The target is a probable phosphoglycerate mutase from Bacillota.

Target sequence: MKSVYLIRHGQTLFNKQKKIQGFSDSPLTEVGIKQAAIAGKHVLDLNLKFDDAYSSTSERASDTLELIADVPYKRIKGLREWNFGDLEAEGEHLNPPLPYRDFFVQFGGEDEFDFQHRINTTITQLAEESDGENILMVSHGAMCIMFLGKTNKD

Starting binder: MTEKQERVVARGREIIAMAGDIEPELTEVTTTEDDGQRIVKVIFRIDPPGVIITLELLQDEDNPEVLAMILKVPEKN

The two are predicted to dock like this:
């Protein structure tokens, strides 16, 4: 039996500034660093040994993973957040109400199906390729929610 | 539960609702101290057909910002 521990990165500068952040990236804040350290302590208290670890290719995710655990890990493009296209780094007030559907396609981003498909395919592939029982993945907020929805259907 | 814990639980239910029509079971609400900060841990069990998923939320008790969202997904049976 394999368990995937999917953890969201800590607060970033764009989060603090209320800016849209998908494929774009910004550094962790001091709050974000503390959040990652608290998550790391919680994970250690579970007394788990991670056999494989992955982050997205976004630096905010890899920096968070390094604060959570001192383990070798791989950076995976498929674990990146939703691509918001030309609205990346614009104000969050431009977001439509959920569900987003195809709203970002007009800006060169991903629609909901493409995003959900990418996330589910990526996580499933990594879990299948891992030889281990406990797998660490550090990624992003929208992808965690979308993976929860698909796994519930499976 | 305290009033602060109730707000964290309510936030967790909002997050789960974004994923769809899912009815989570609240299995744990605990307040602990971590490095001088009071952390509310909330654990939901989500029991879709044939798969049990655990969502763990760690939040600042005095500032309701989500510190960590941890999704534990076991392999299919």
């Amino acid at each position: 039996m394999k368990s995937v521990y999917l953890i969201r990165h800590g607060q970033t500068l764009f989060n603090k500034q209320k800016k849209i952040q998908g494929f774009s990236d910004s550094p962790l804040t001091e709050v974000g660093i503390k959040q990652a350290a608290i998550a790391g302590k919680h994970v250690l208290d579970l007394n788990l040994k991670f056999d494989d670890a992955y982050s997205s290719t976004s630096e905010r995710a890899s920096d968070t993973l390094e604060l959570i655990a001192d383990v070798p890990y791989k950076r995976i493009k498929g674990l990146r957040e939703w691509n918001f296209g030309d609205l990346e780094a614009e104000g969050e007030h431009l977001n439509p109400p959920l569900p987003y559907r195809d709203f970002f396609v007009q800006f060169g981003g991903e629609d909901e199906f493409d995003f959900q498909h990418r996330i589910n395919t990526t996580i499933t592939q990594l879990a299948e390729e891992s030889d281990g029982e406990n797998i660490l993945m550090v990624s992003h907020g929208a992808m965690c929610i979308m993976f929860l929805g698909k796994t519930n259907k499976d | 539960m305290t009033e602060k814990q109730e707000r964290v639980v309510a936030r967790g239910r909002e997050i789960i609702a974004m994923a769809g029509d899912i009815e989570p079971e609240l299995t744990e609400v605990t307040t602990t101290e971590d490095d001088g900060q009071r952390i509310v841990k909330v654990i939901f069990r989500i029991d879709p057909p044939g798969v049990i998923i655990t969502l763990e939320l760690l939040q600042d008790e005095d500032n309701p910002e989500v510190l960590a969202m941890i999704l534990k997904v076991p392999e299919k049976n």

Every structure and binding outcome here comes from computation, not experiment.

## Round 1: D35N and I39L

With D35N and I39L, the binder is predicted to bind worse, so both edits are dropped. Loop position 35 makes no stable contact either way. In strand 2, I39 rests against target I38, whereas leucine only grazes I38 and H42. Binder M69 also loses its backbone hydrogen bond to target R8, suggesting a looser fit.

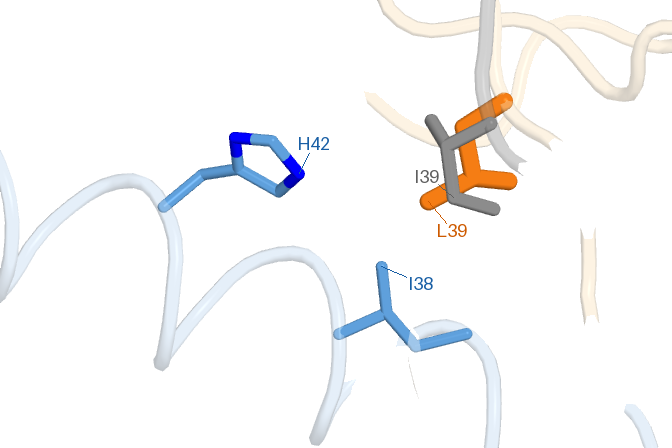
I39L near target I38 and H42, with the old side chain gray, the new one orange and target residues blue. The close-ups each come from a single predicted structure, whose polar contacts are dashed; only those that persist from model to model count as bonds in the text.

## Round 2: A19V and L58A

A19V and L58A make the design far less likely to bind, by the model, and are discarded. Originally, A19 in the binder's helix lies against target L148, and L58 in strand 3 against target H42. Valine may crowd the first site, or alanine underfill the second, but no reliable pose emerges to show which.

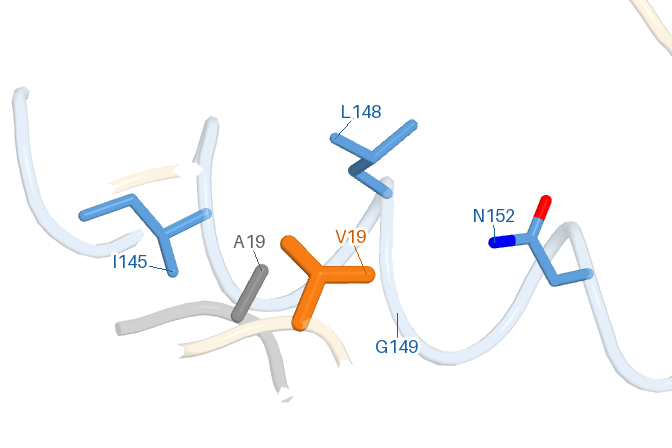
A19V with target I145, L148, G149 and N152.

## Round 3: P48T and E56I

P48T and E56I are predicted to improve binding greatly, giving a new best design so far. Loop residue 48 moves from target N152 to T151. In strand 3, E56 hydrogen-bonds to target H42, while isoleucine instead offers a nonpolar surface to target V43. The binder shifts, and its D34, I39 and K41 gain contacts with H42. This reseating may explain the gain, though neither edit can be credited alone.

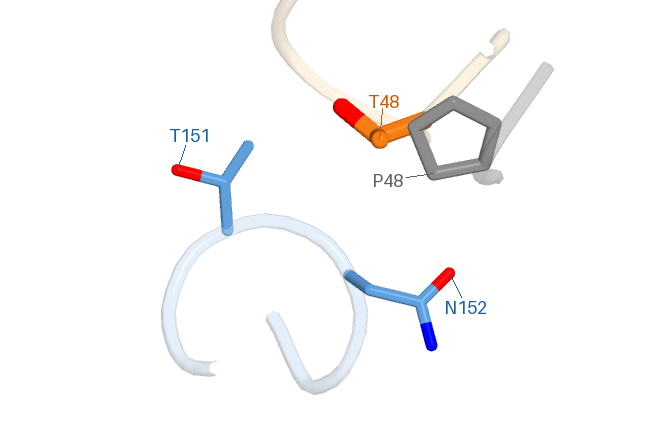
P48T beside target T151 and N152.

## Round 4: A19E and L71A

The model predicts that A19E and L71A strongly destabilize the complex, and neither is kept. Binder A19 sits against target I145 and L148, a greasy patch unsuited to a charge, and glutamate only skims L148 through N152. In strand 4, L71 contacts target V4 and F147. Alanine loses that packing, and its backbone pairs with target L6 instead of V4 as the pose shifts.

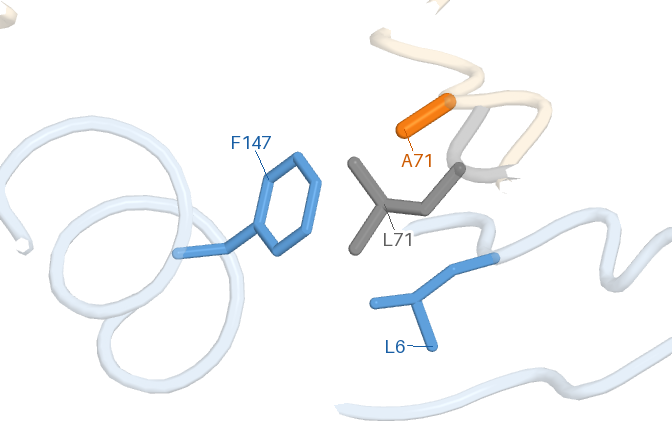
L71A near target L6 and F147, with the old binder laid onto the new pose.

## Round 5: M18Q and L58I

Combining M18Q with L58I is predicted to impair binding severely, so the best design so far stands. Binder residue 18 still meets target L98 and I145, and residue 58 still meets target I38 and H42. The contacts do not explain the drop. A polar amide may suit the hydrophobic patch poorly, or isoleucine's earlier branching may fit less well.

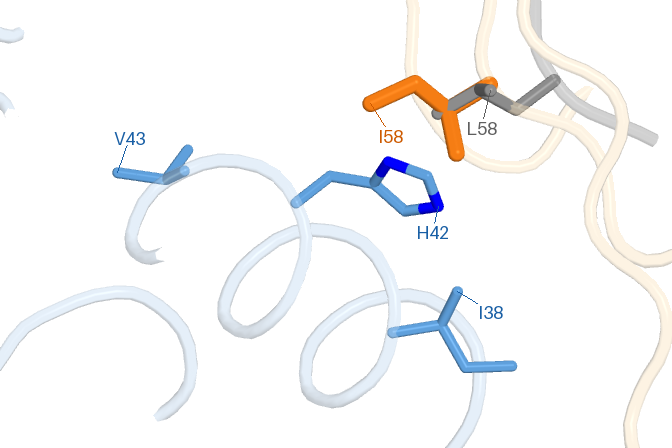
L58I with target I38, H42 and V43.

## Round 6: Q37F and T48L

A design carrying Q37F and T48L is predicted to bind much worse and is set aside. In strand 2, Q37 only brushes the target, while phenylalanine reaches target V31 and K34. Leucine at 48 adds target N152 to T151. However, the binder moves, and its D34 and I39 lose target H42. The new packing may come at the expense of the overall fit.

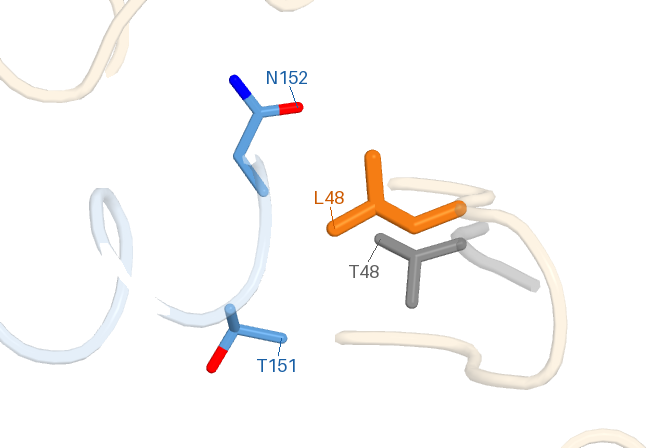
T48L beside target T151 and N152, with the old binder laid onto the new pose.

## Round 7: P24Y and V73I

P24Y and V73I are predicted to stabilize the complex, and both join the best design so far. Binder position 24, in strand 1, has no lasting target contact before or after. Residue 73, in strand 4, keeps its backbone bond to target K2. Binder E65 gains a hydrogen bond to target Q35, but the edited residues' own contacts leave the improvement unexplained.

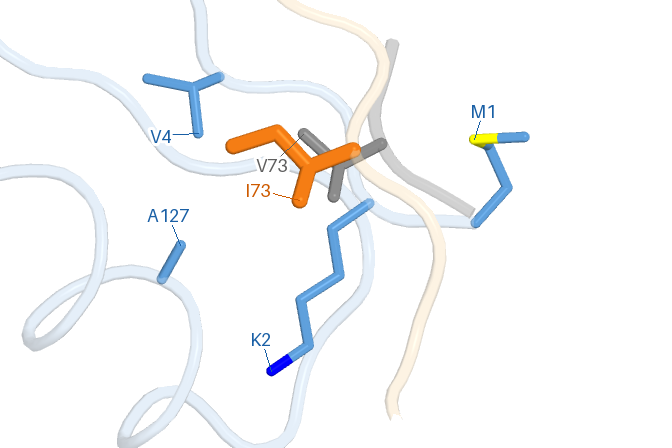
V73I among target M1, K2, V4 and A127.

## Round 8: L58F and L67M

After L58F and L67M, the design is less likely to bind, by the model, so neither edit stays. Phenylalanine retains leucine's partners, target I38 and H42. Methionine in strand 4 keeps target R8 and extends to G141 and C144. Yet binder I56 loses target V43, and binder D60 loses a salt bridge to target K34. The bulkier ring may disturb its neighbors.

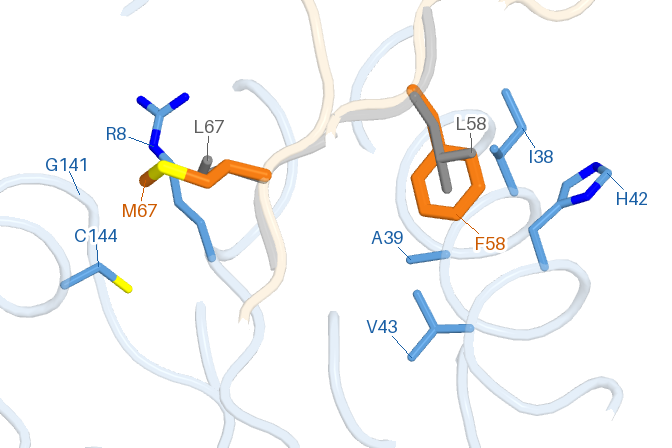
L58F and L67M with target R8, I38, H42, G141 and C144.

## Round 9: P64F and I73L

P64F and I73L are predicted to impair binding and are not carried forward. The backbone of loop residue P64 hydrogen-bonds to target Q35. Phenylalanine replaces that bond with packing on target G10, Q11, N15 and Q35, a largely polar surface that may reward a ring poorly. Leucine at 73 keeps the backbone bond to target K2.

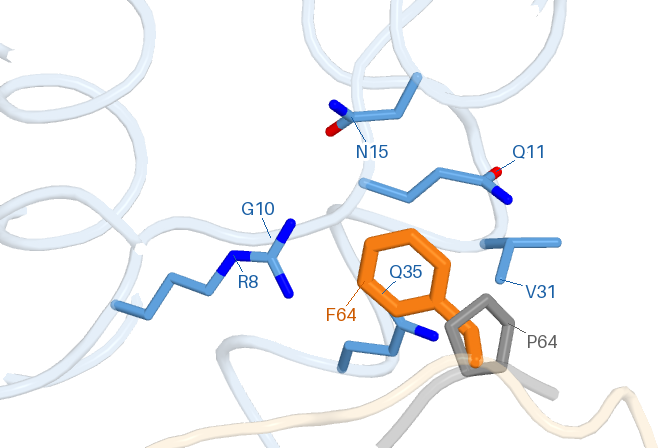
P64F near target G10, Q11, N15 and Q35.

## Round 10: A19L and I53N

With A19L and I53N, predicted binding is far worse, and the pair is rejected. Leucine at 19 keeps target L148 but loses I145. In strand 3, I53 covers target L148 and T151, whereas polar asparagine holds neither. The pose shifts, and binder M18 and I22 lose contacts too. Every larger residue tried at 19 accompanies a steep drop, hinting at limited room, though each comes with a second edit.

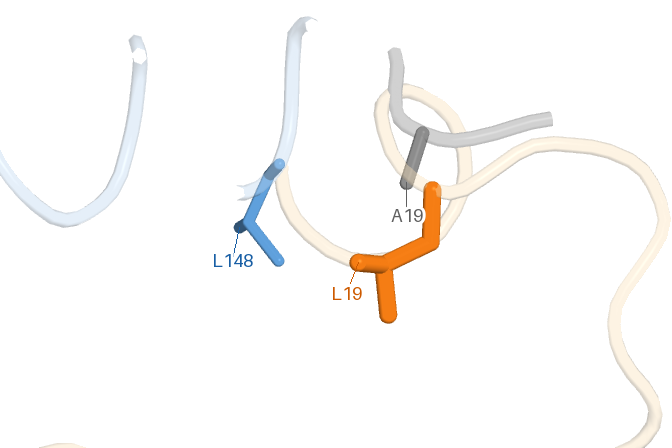
A19L beside target L148, with the old binder laid onto the new pose.

## Round 11: G50R and E75F

G50R and E75F make the design more likely to bind, by the model, and it becomes the best design so far. Loop residue G50 has no stable contact, while arginine reaches target D154. In strand 4, E75 touches target M1 and K2 but lies near the like-charged target E133. Phenylalanine removes that charge, pairs its backbone with K2, and settles against target V4, I123, T124 and A127 as the pose shifts. Covering this mostly nonpolar patch plausibly helps, although arginine may contribute too.

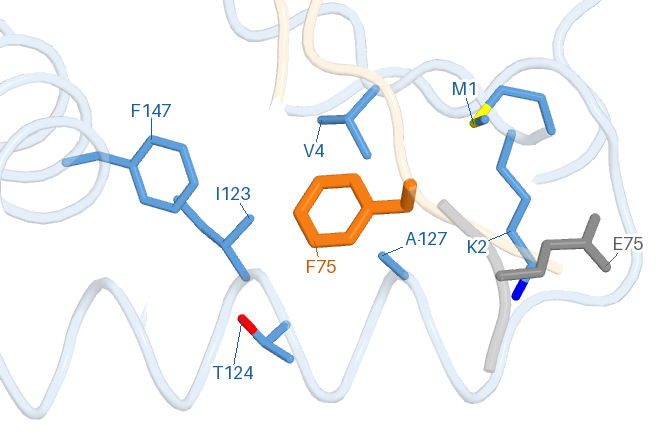
E75F with target K2, V4, I123, T124 and A127, the old binder laid onto the new pose.

## Round 12: R50Y and L71F

R50Y and L71F leave predicted binding about the same and are not adopted. Tyrosine keeps target D154, bonds to its backbone and adds target T151, so a positive charge seems unnecessary here. Phenylalanine at 71 preserves the backbone bond to target L6 and packing on C144, but loses side-chain contact with L6.

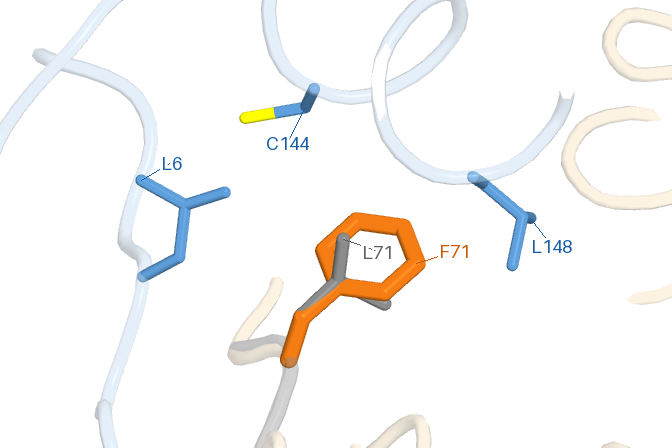
L71F with target L6, C144 and L148.

## Round 13: D34E and M69Q

The model finds D34E and M69Q about neutral for binding, so the design stays as it is. In strand 1, D34 forms a salt bridge with target K41, while the longer glutamate sits near the like-charged target D45. Glutamine in strand 4 trades methionine's packing on target C144 for a backbone bond to target R8. Gains and losses may cancel.

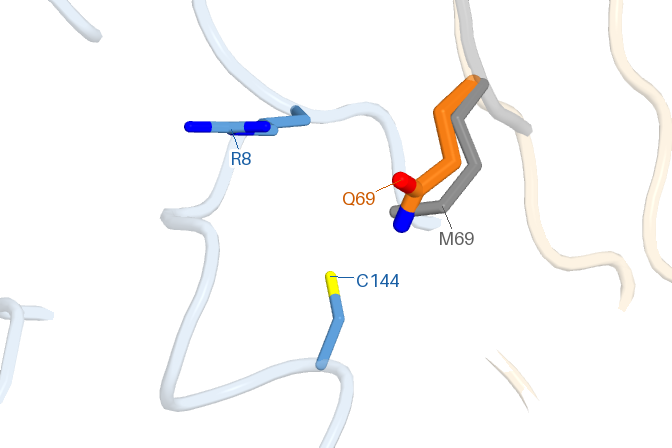
M69Q near target R8 and C144.

## Round 14: D34Q and M69Y

Predicted binding hardly changes with D34Q and M69Y, and neither is retained. Uncharged glutamine gives up the salt bridge to target K41. Tyrosine only brushes target C144 and its surroundings, where methionine makes firm contact. Together with round 13, this suggests that neither original interaction is essential.

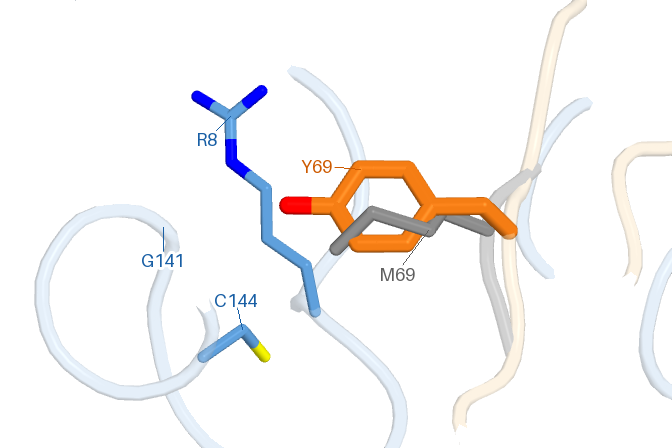
M69Y near target R8, G141 and C144.

## Round 15: D21S and L67Y

D21S and L67Y are predicted to bind about as well as the best design so far, which stands. Loop residue 21 hydrogen-bonds to target N152 through its backbone, something serine can do as well as aspartate. Binder L67 now only grazes target Q35 and I38, and tyrosine is similarly distant from target R8 and Q35.

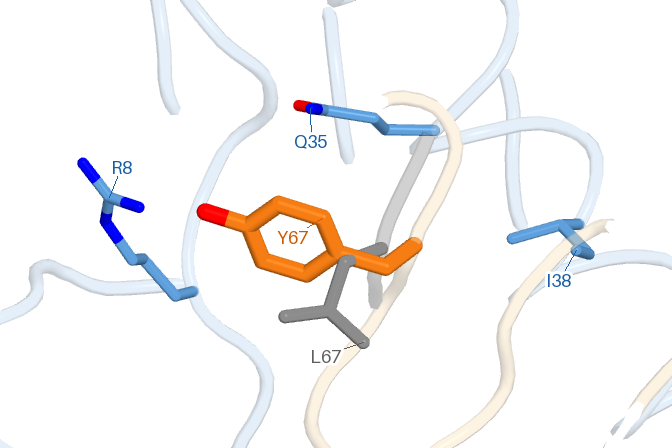
L67Y with target R8, Q35 and I38.

## Round 16: M18L and L67S

M18L and L67S have little predicted effect on binding and are left out. Leucine preserves methionine's hydrophobic contact with target I145. Serine, like leucine at 67, only skims target Q35 and I38. Since both large and small residues are tolerated, binder position 67 probably contributes little in this pose.

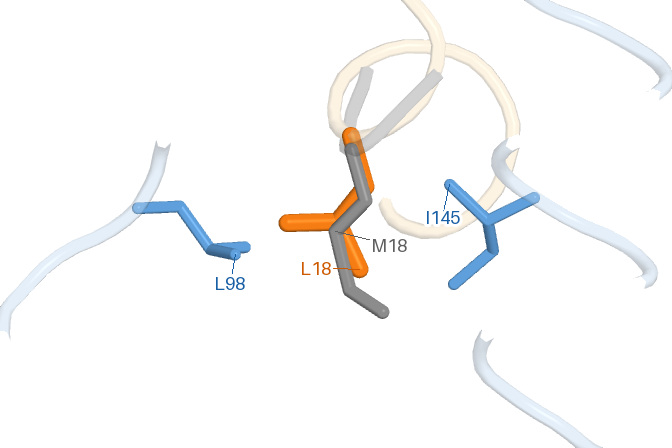
M18L beside target L98 and I145.

## Round 17: V66L and I70T

With V66L and I70T, the complex is predicted to be about as stable, and the edits go no further. Loop residue 66 keeps target K34 but exchanges Q35 and I38 for V31. In strand 4, threonine retains isoleucine's contacts with target Y5 and I7 but loses H42. Binder I56 picks up that histidine, perhaps compensating.

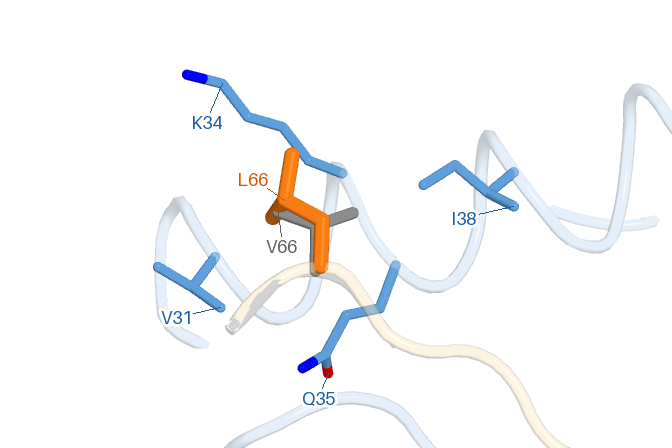
V66L among target V31, K34, Q35 and I38.

## Round 18: I22F and N77D

I22F and N77D leave the design about as likely to bind, by the model, and are not kept. Loop residue I22 contacts target L148 and N152, while phenylalanine only grazes target G149. At the binder's tail, aspartate reproduces asparagine's hydrogen bonds to the backbone of target M1 and K2, as expected of a similarly shaped side chain.

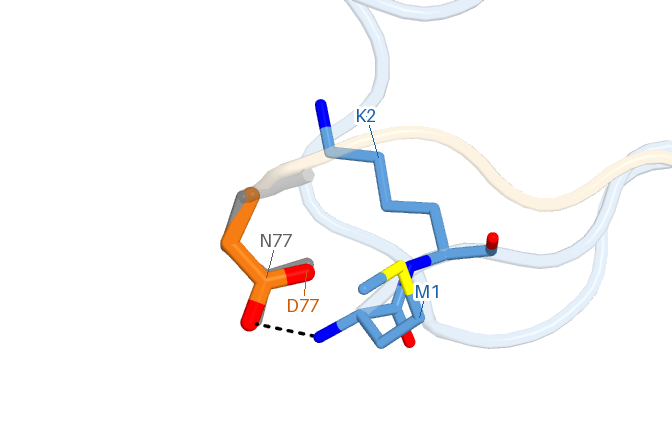
N77D beside target M1 and K2.

## Round 19: Q37L and V51A

Q37L and V51A bring no clear change in predicted binding, so neither is adopted. Leucine reaches target K41, where glutamine only brushes I38. Alanine in the binder's loop loses valine's faint contact with target T151. Both positions appear peripheral.

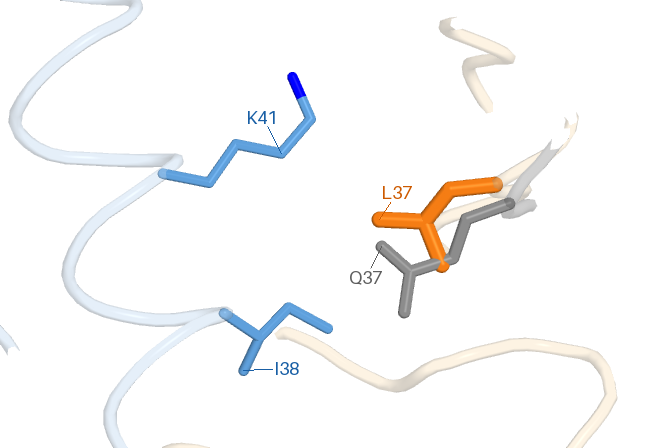
Q37L near target I38 and K41.

## The final design

The overall best is the round 11 design, carrying P24Y, P48T, G50R, E56I, V73I and E75F. It is predicted to bind far better than the starting binder, with a confidently modelled interface.

Final binder: MTEKQERVVARGREIIAMAGDIEYELTEVTTTEDDGQRIVKVIFRIDTPRVIITLILLQDEDNPEVLAMILKIPFKN

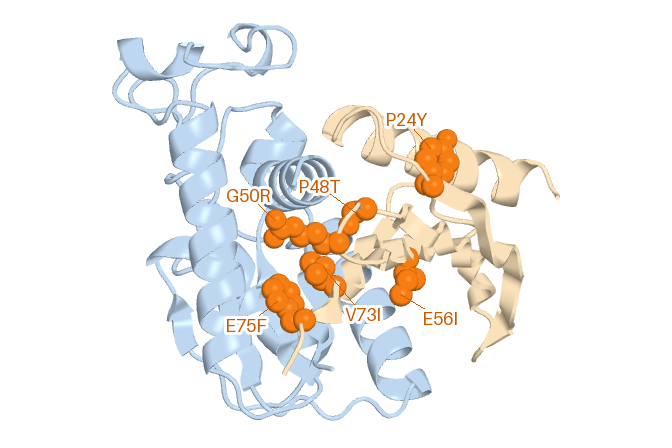
The whole final complex, with the target pale blue, the binder pale orange and side chains that differ from the start as orange spheres.

## What the target favors

The predictions favor a binder strand that pairs with the target's first strand, with the backbones of binder L71, I73 and F75 bonding to target L6, V4 and K2. Hydrophobic side chains suit this strand: leucine or phenylalanine at 71 by target C144, isoleucine at 73 by F147, and phenylalanine at 75 over V4, I123, T124 and A127.

Target helices supply further support. Binder L58 rests against target I38 and H42, while a nonpolar residue at 18 and a small alanine at 19 meet target I145 and L148. Binder T48 and I53 cover target T151, and arginine or tyrosine at 50 reaches target D154. Isoleucine at 56 belongs to a strongly favored pair, though its own role is uncertain. Binder positions 34, 67 and 69 appear flexible in the final pose.

Because edits are always paired, the cautions are inferences. The predictions argue against enlarging binder A19, replacing L58, shrinking L71, placing polar residues at 18 or 53, and leaving an acid at 75 near target E133. Added bulk at 48 or 64 also accompanies worse predicted binding, even where it touches more of the target.